Our starting design is an antibody Fv that sits mostly against loops of Lectin-C from pokeweed, Phytolacca americana.

Target sequence: APVCGVRASGRVCPDGYCCSQWGYCGTTEEYCGKGCQSQCDYNRCGKEFGGKECHDELCCSQYGWCGNSDGHCGEGCQSQCSYWRCGKDFGGRLCTEDMCCSQYGWCGLTDDHCEDGCQSQCDLPT

Starting design: VH: QVQLVQSGAEVKKPGASVKVSCKASGYILTGRPIHWVRQAPGQGLEWMGYIYLSSGDTKYNEKFRGKATMTSDTSASTAYMELSSLRSDDTAVYYCARKYFLQPSLAYWGQGTTVTVSS VL: DIVMTQSPSTLSASVGDRVTITCKASQDIWIAVAWYQQKPGKAPKLLISDASTLQSGVPSRFSGSGSGTEFTLTISSLQPDDFATYFCQQSFDYPWTFGQGTKLEIK

The predicted pose of the binder on its target:
């Protein structure tokens, strides 16, 4: 059953989630784009949004979307472009908050970050 | 390492006020607020509200509006909570806490500040 | 306010037991639930976020499940270190609210 929007008595998703036209919470374009019922600009940023910087130190893409992928943090990134990057290709940068540095120079705490090929801080925090 | 260090225990009389501090260290906080949670003796946990250190923006649990006032000092990386017009039922441990990134869950907690209100 | 009702209030168990603690929300809260462990005199420790995501550094014997209105925390094989009080917490809507707690005692 729907958890947000008109079919859920106008309820709003938790912070960071858009309410889709169908009443479900998410962060991708199908939730935050056409038909979005609430918090639709939470993941928007950059010059078209008043220079807004992203929550959780996420990169602001050239198209004004918050995220931590190559499309957000690479060419055209408007702000906060290196917080989530690390390792040999980034001057040996260590991740903040004890995150692991993946083989591809991304900060995170998943097995893909902390295991095979991990460059630094590879033991998960206790 | 992210650490939240709170001010020491306080003993107050009814009608007084108290200001609890919570200093963040280890990382510069940008997009995540400091939350305040209380726990009365032998009781469960109650969320009181949050404050963003840099902007000073707050959200209060309405139960505590007028009782609690949250402020911040960005240069000191410190959040404050002032409790006014203290009553005996304000006796509790007051925690500050901060969420982990990309999750609404409170992963980092201060050691707690015991406030005792007695005649 | 969303009410979180935990059960049982007290649970007696032996080392090695599988234990399950449940939490019921007064409305559909999707997966917006966290679980905490608290020992006497100490701050709560986060175990599980978003109903089932294990926090880094938490032993794999802890797991969480559920969505909507009913959620569970399971300890697959109880260890001496696990005797504590456990709380669920919803983060779907403000004010955030906690369950009353479950005290897990050694039998």
């Amino acid at each position: 059953a729907p958890v947000c929007g008109v079919r859920a008595s106008g309820r709003v998703c938790p912070d960071g989630y858009c309410c889709s036209q169908w009443g479900y919470c998410g962060t991708t374009e199908e939730y935050c784009g056409k038909g979005c019922q609430s918090q639709c600009d939470y993941n928007r940023c950059g010059k078209e949004f008043g220079g807004k910087e992203c929550h959780d130190e996420l990169c602001c893409s050239q198209y004004g979307w918050c995220g931590n992928s190559d499309g957000h943090c690479g060419e055209g990134c408007q702000s906060q472009c290196s917080y989530w990057r690390c390792g040999k290709d980034f001057g040996g940068r260590l991740c903040t908050e004890d995150m692991c540095c993946s083989q591809y120079g991304w900060c995170g705490l998943t097995d893909d970050h902390c295991e095979d090929g991990c460059q630094s801080q590879c033991d998960l925090p206790t | 390492q992210v650490q939240l260090v709170q001010s020491g225990a306080e003993v107050k009389k009814p009608g007084a006020s108290v200001k609890v501090s919570c200093k963040a260290s280890g990382y510069i906080l940008t997009g995540r607020p400091i939350h305040w949670v209380r726990q009365a003796p032998g009781q469960g946990l109650e969320w009181m509200g949050y404050i963003y250190l840099s902007s000073g923006d707050t959200k209060y649990n309405e139960k505590f509006r007028g009782k609690a006032t949250m402020t911040s000092d960005t240069s000191a990386s410190t959040a404050y909570m002032e409790l006014s017009s203290l009553r005996s039922d304000d006796t509790a441990v007051y925690y500050c806490a901060r969420k982990y990134f990309l999750q609404p869950s409170l992963a980092y907690w201060g050691q707690g500040t015991t406030v005792t209100v007695s005649s | 306010d969303i009410v979180m009702t935990q059960s049982p209030s007290t649970l007696s168990a032996s080392v090695g037991d599988r234990v399950t603690i449940t939490c019921k929300a007064s409305q559909d809260i999707w997966i917006a639930v966290a679980w905490y462990q608290q020992k006497p005199g100490k701050a709560p420790k986060l175990l599980i976020s978003d109903a089932s995501t294990l926090q880094s550094g938490v032993p794999s014997r802890f797991s969480g499940s559920g969505s909507g209105t009913e959620f569970t925390l399971t300890i697959s094989s109880l260890q001496p270190d696990d005797f504590a009080t456990y709380f669920c917490q919803q983060s779907f809507d403000y004010p955030w609210t906690f369950g009353q707690g479950t005290k897990l005692e050694i039998k």

Every structure and outcome here is a computed prediction, untested by experiment. Numbering runs sequentially along each chain, following no antibody scheme.

The heavy chain faces an acidic patch, target Asp56, Glu57 and Glu97, forming salt bridges through its Arg32, Arg98 and Lys99. Heavy Phe101 rests nearby against target Trp84 and Met99. Light Trp30 and Phe92 cover a more hydrophobic patch around target Val3 and Pro14.

Is light p.Val33Leu likely to strengthen binding? Yes, that is the prediction, and it enters the working design. Neither side chain at this CDR-L1 position keeps in touch with the target. Elsewhere, hydrogen bonds appear from the heavy Gly31 backbone to target Asp56, heavy Arg32 to target Tyr83, and the light Asp28 backbone to target Arg11. The larger leucine may act indirectly, adjusting how the loops sit.

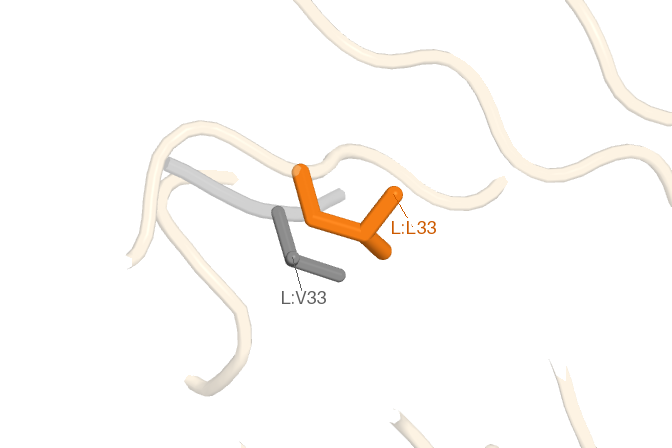
Light p.Val33Leu, with the old side chain gray and the new one orange; target residues, blue in close-ups, are too distant to appear here. Dashes in these pictures mark polar contacts in a single prediction; the text counts only contacts that most of the models share.

What does light p.Ser91Asp + p.Phe92Tyr do to affinity? It is predicted to lower it sharply, so the pair is dropped. In CDR-L3, Ser91 grazes target Pro14, while Phe92 lies against target Arg11, Pro14 and Cys25. The mutant cannot be placed reliably, leaving its contacts unknown. Added charge and polarity may suit this patch poorly, but we cannot single out either mutation.

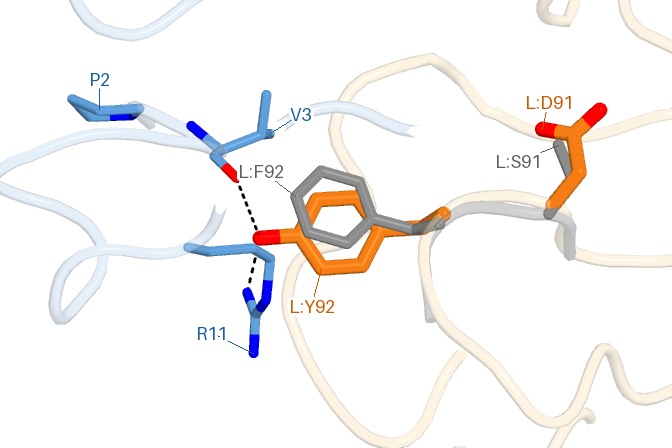
Light p.Ser91Asp + p.Phe92Tyr near target Pro2, Val3 and Arg11, with the old binder overlaid on the new pose.

Should we worry that heavy p.Phe101Tyr might wreck binding? No, predicted binding stays about the same, and we keep phenylalanine. Both rings at this CDR-H3 position touch target Trp84 and Met99, while packing against target Glu97 gives way to a backbone hydrogen bond. The site seems to tolerate a hydroxyl without rewarding it.

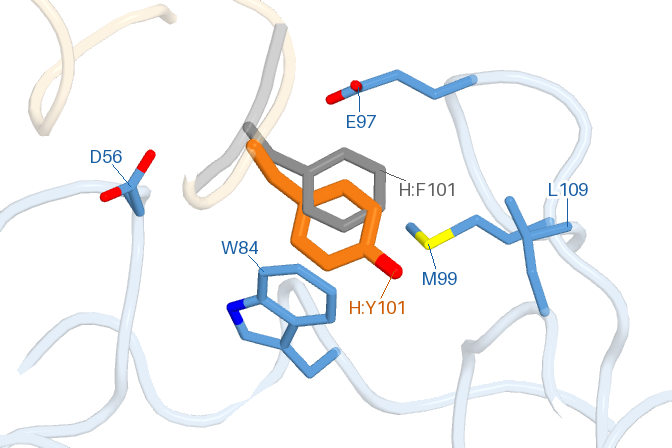
Heavy p.Phe101Tyr among target Asp56, Trp84, Glu97 and Met99.

Is heavy p.Pro104Leu beneficial, detrimental or neutral? Beneficial, by prediction, and it joins light Leu33 in the working design. The CDR-H3 proline makes no lasting target contact, whereas leucine reaches target Pro14 and Tyr17. Covering those rings with a hydrophobic side chain plausibly outweighs losses elsewhere, including a salt bridge between light Asp93 and target Arg11.

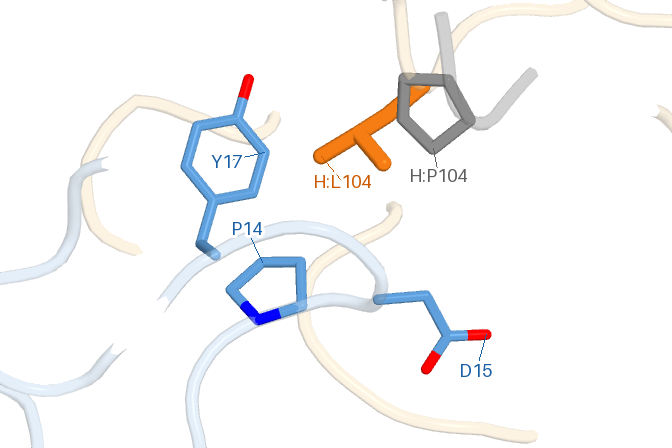
Heavy p.Pro104Leu beside target Pro14, Asp15 and Tyr17.

Does heavy p.Thr30Tyr + p.Arg98Asn weaken the interaction? No, the modelled interaction is essentially as strong, and the pair is not adopted. In CDR-H1, Tyr30 keeps threonine's backbone hydrogen bond to target Glu57 and adds packing and a hydrogen bond with target Tyr83. In CDR-H3, Asn98 gives up the salt bridge to target Glu97. A gain and a loss may be cancelling.

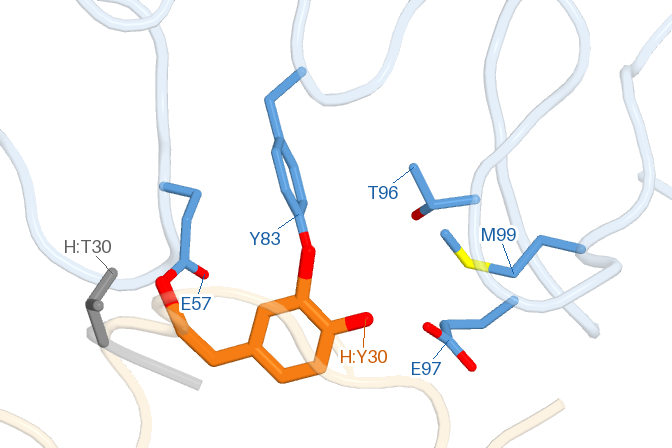
Heavy p.Thr30Tyr near target Glu57, Tyr83 and Glu97, with the old binder overlaid on the new pose.

Is heavy p.Phe101Arg likely to strengthen binding? No, it is expected to weaken it, so phenylalanine stays. Arginine still lies against target Trp84 but finds no salt bridge, despite the nearby acids. Heavy Gly31 and Arg32 also lose their respective hydrogen bonds to target Asp56 and Tyr83. A flexible, charged chain seems a poor substitute for the ring.

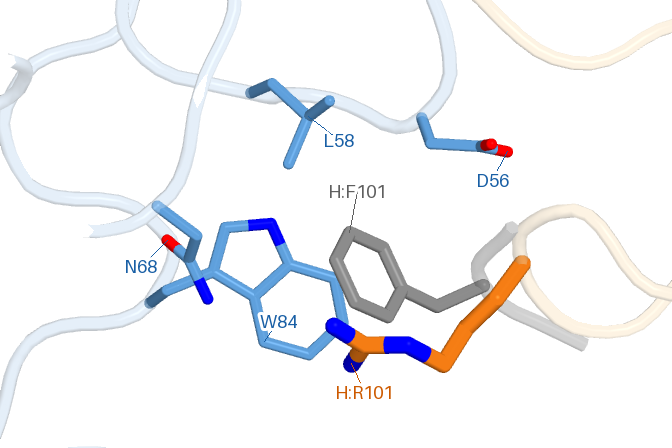
Heavy p.Phe101Arg with target Asp56, Leu58, Asn68 and Trp84.

What does heavy p.Phe101Met do to affinity? It lowers the computed affinity and is set aside. Methionine preserves the contact with target Trp84 and also touches target Met99, but heavy Gly31 loses its backbone bonds to target Asp56 and Glu57. Hydrophobicity alone appears insufficient, so a flat, rigid shape may matter.

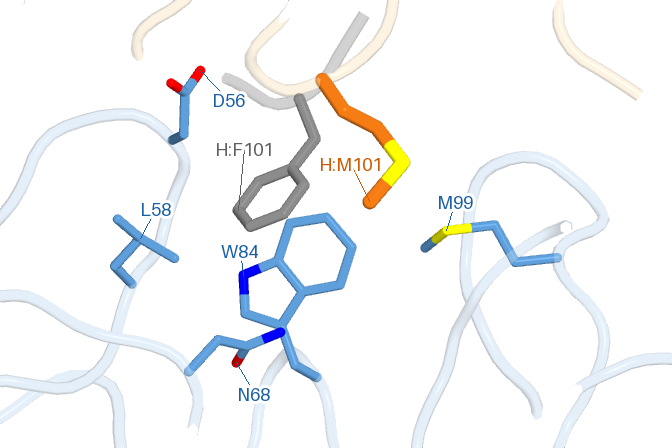
Heavy p.Phe101Met with target Asp56, Leu58, Trp84 and Met99.

Should we fear for binding with heavy p.Phe101Trp? Yes, binding is predicted to worsen, and the working design stands. Beyond target Trp84, tryptophan reaches target Tyr83, Glu97 and Met99 and hydrogen-bonds to the target Asp56 backbone. Yet heavy Lys99 loses its salt bridge to that aspartate. The bulkier ring may win its contacts at its neighbours' expense.

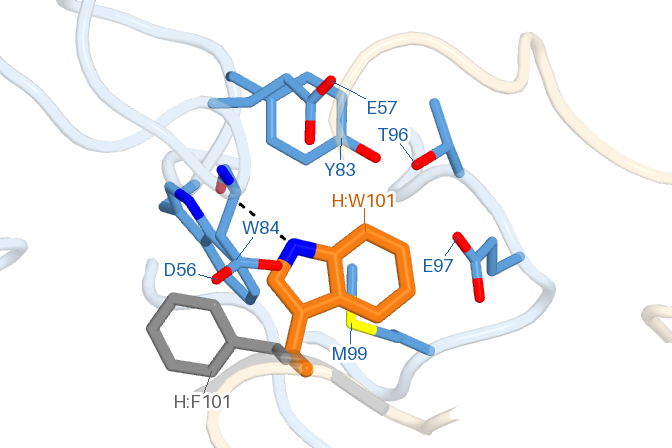
Heavy p.Phe101Trp among target Asp56, Tyr83, Trp84, Glu97 and Met99.

Would you call light p.Ser56Val beneficial, detrimental or neutral? The prediction is neutral, and serine stays. This CDR-L2 serine only brushes target Leu124, while valine settles against target Pro125. Meanwhile heavy Leu102 loses contact with target Leu58, which may offset a small hydrophobic gain at the rim.

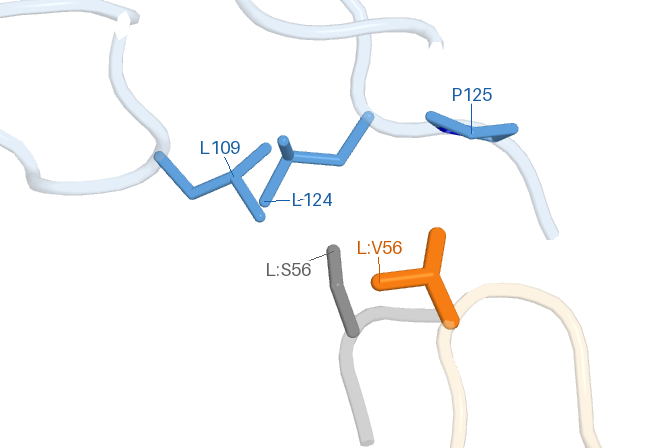
Light p.Ser56Val near target Leu109, Leu124 and Pro125.

Does light p.Ser56Phe weaken the interaction? No, its predicted strength is essentially unaffected, and this step leaves the working design unchanged. Phenylalanine reaches much further than serine, spanning target Leu109, Leu124 and Pro125. That is a good chemical match, but heavy Gly31 and Leu102 lose backbone hydrogen bonds to target Asp56, perhaps cancelling the benefit.

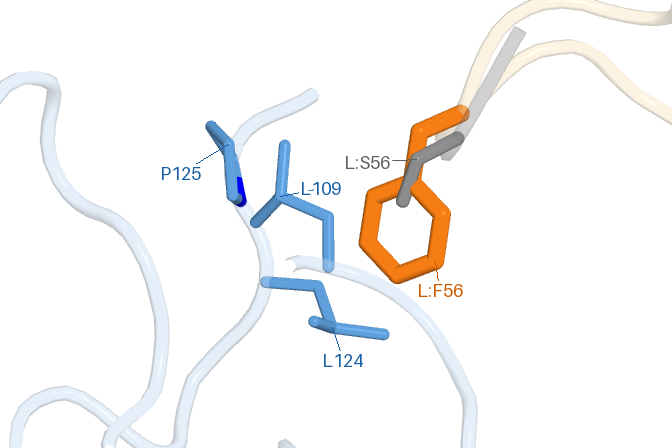
Light p.Ser56Phe near target Leu109, Leu124 and Pro125.

Is heavy p.Leu102Met + p.Leu104Arg likely to strengthen binding? No, modelled binding weakens, so both CDR-H3 leucines remain. Heavy Met102 keeps the backbone bond to target Asp56 but lets go of target Leu58. Heavy Arg104 still covers target Pro14 and Tyr17, adding a hydrogen bond to the latter. Lost packing or charge against a hydrophobic surface could be responsible, and this step cannot separate them.

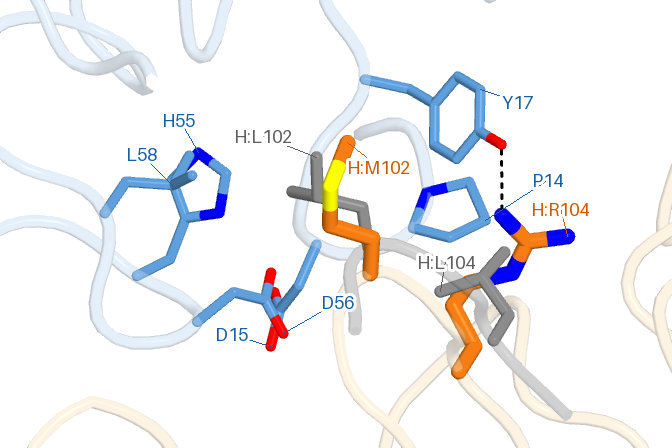
Heavy p.Leu102Met + p.Leu104Arg with target Pro14, Tyr17, Asp56 and Leu58.

What does heavy p.Arg32Tyr + p.Tyr108Ala do to affinity? It is predicted to lower it, and the pair is left behind. In CDR-H1, Arg32 forms salt bridges with target Asp56, Glu57 and Glu97, whereas Tyr32 touches target Asp56 and hydrogen-bonds to target Glu97. In CDR-H3, Ala108 loses tyrosine's contact with that glutamate. The binder also shifts, and heavy Lys99 loses its salt bridge, so the cause is hard to assign.

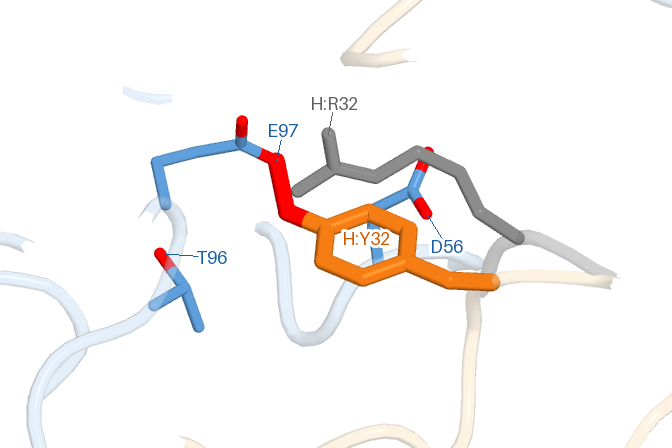
Heavy p.Arg32Tyr near target Asp56, Thr96 and Glu97, with the old binder overlaid on the new pose.

Should we worry about heavy p.Arg98Lys? Yes, binding is expected to worsen, so arginine stays. Both residues form a salt bridge with target Glu97, so that contact does not explain the result. Heavy Arg32 loses its bonds to target Glu57 and Tyr83, but it also does so in the neutral pair containing heavy Asn98. Preserving a charge evidently offers no guarantee.

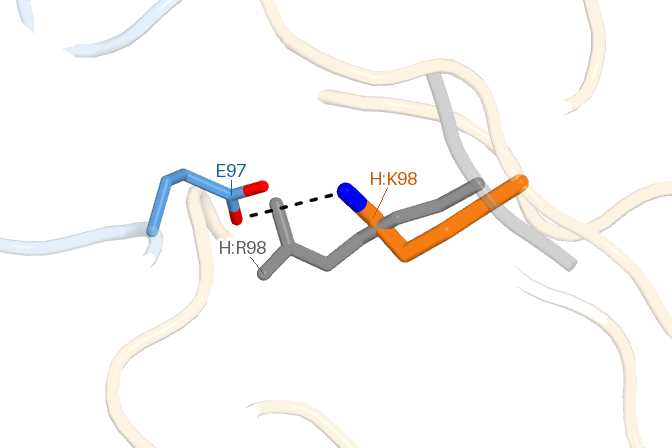
Heavy p.Arg98Lys beside target Glu97.

Which word fits heavy p.Phe101Pro: beneficial, detrimental or neutral? Detrimental, by prediction, and we retain phenylalanine. Proline touches target Asp56 and Glu97 but abandons target Trp84, and it may also constrain the loop's backbone. Since only tyrosine matches phenylalanine here, the position appears to prefer a single six-membered aromatic ring.

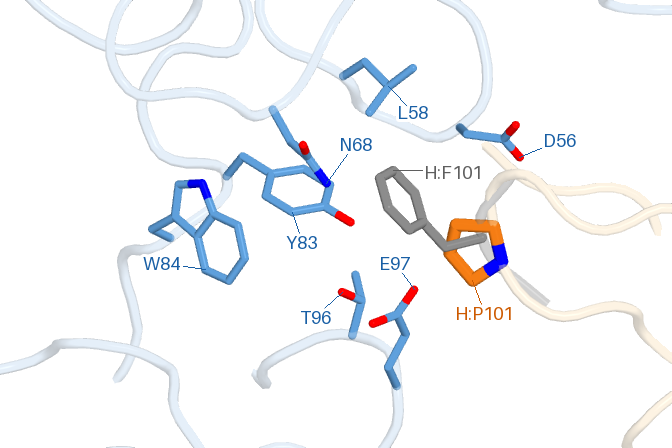
Heavy p.Phe101Pro among target Asp56, Tyr83, Trp84 and Glu97.

Does heavy p.Arg32Tyr + light p.Ser56Phe weaken the interaction? No, the modelled interaction tightens, and both mutations enter the working design. Heavy Tyr32 trades arginine's salt bridges for packing and a hydrogen bond with target Asp56. Light Phe56 rests on target Leu109, where serine only skims target Leu124. Because light Phe56 alone is neutral, the gain seems to need heavy Tyr32, though whether it would suffice alone is unknown. Its earlier setback may therefore reflect the accompanying heavy Ala108.

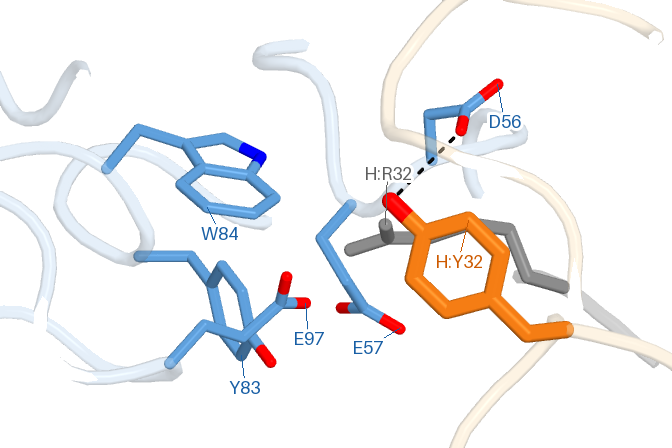
Heavy p.Arg32Tyr with target Asp56, Glu57, Tyr83, Trp84 and Glu97.

The best design overall thus carries light p.Val33Leu + p.Ser56Phe and heavy p.Arg32Tyr + p.Pro104Leu. It is predicted to bind far better than the start, with moderate confidence in the modelled interface.

Final design: VH: QVQLVQSGAEVKKPGASVKVSCKASGYILTGYPIHWVRQAPGQGLEWMGYIYLSSGDTKYNEKFRGKATMTSDTSASTAYMELSSLRSDDTAVYYCARKYFLQLSLAYWGQGTTVTVSS VL: DIVMTQSPSTLSASVGDRVTITCKASQDIWIALAWYQQKPGKAPKLLISDASTLQFGVPSRFSGSGSGTEFTLTISSLQPDDFATYFCQQSFDYPWTFGQGTKLEIK

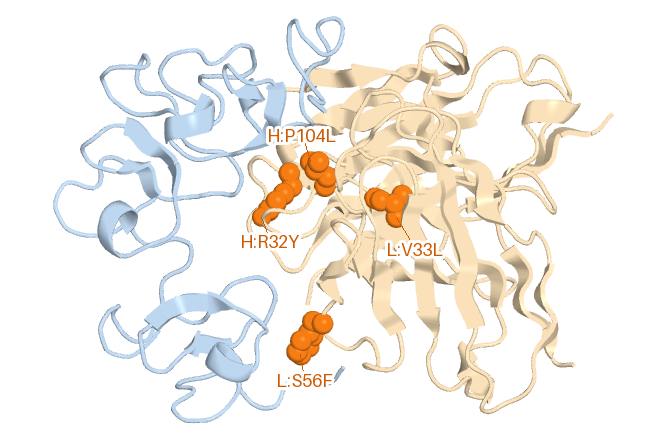
The whole final complex, with the target pale blue, the binder pale orange and side chains that differ from the start as orange spheres.

So what does this target want? At the acidic patch, the predictions favor a mixture of positive charge and tyrosine hydrogen bonds: heavy Arg98 and Tyr108 for target Glu97, and heavy Lys99 and Tyr32 for target Asp56. That Tyr32 is favored in company with light Phe56, which lies on target Leu109.

Around these, they favor well-fitted hydrophobic side chains: phenylalanine or tyrosine at heavy 101 against target Trp84, leucine at heavy 102 against target Leu58, and leucine at heavy 104 against target Pro14 and Tyr17. Light Trp30 and Phe92 share that last patch, with light Leu33 apparently helping from behind.

They disfavor flexible, oversized or proline replacements at heavy 101, lysine at heavy 98, and the pairs that bring charge toward target Pro14 or remove the ring of heavy Tyr108. Throughout, a new contact has to be weighed against what the rest of the interface gives up.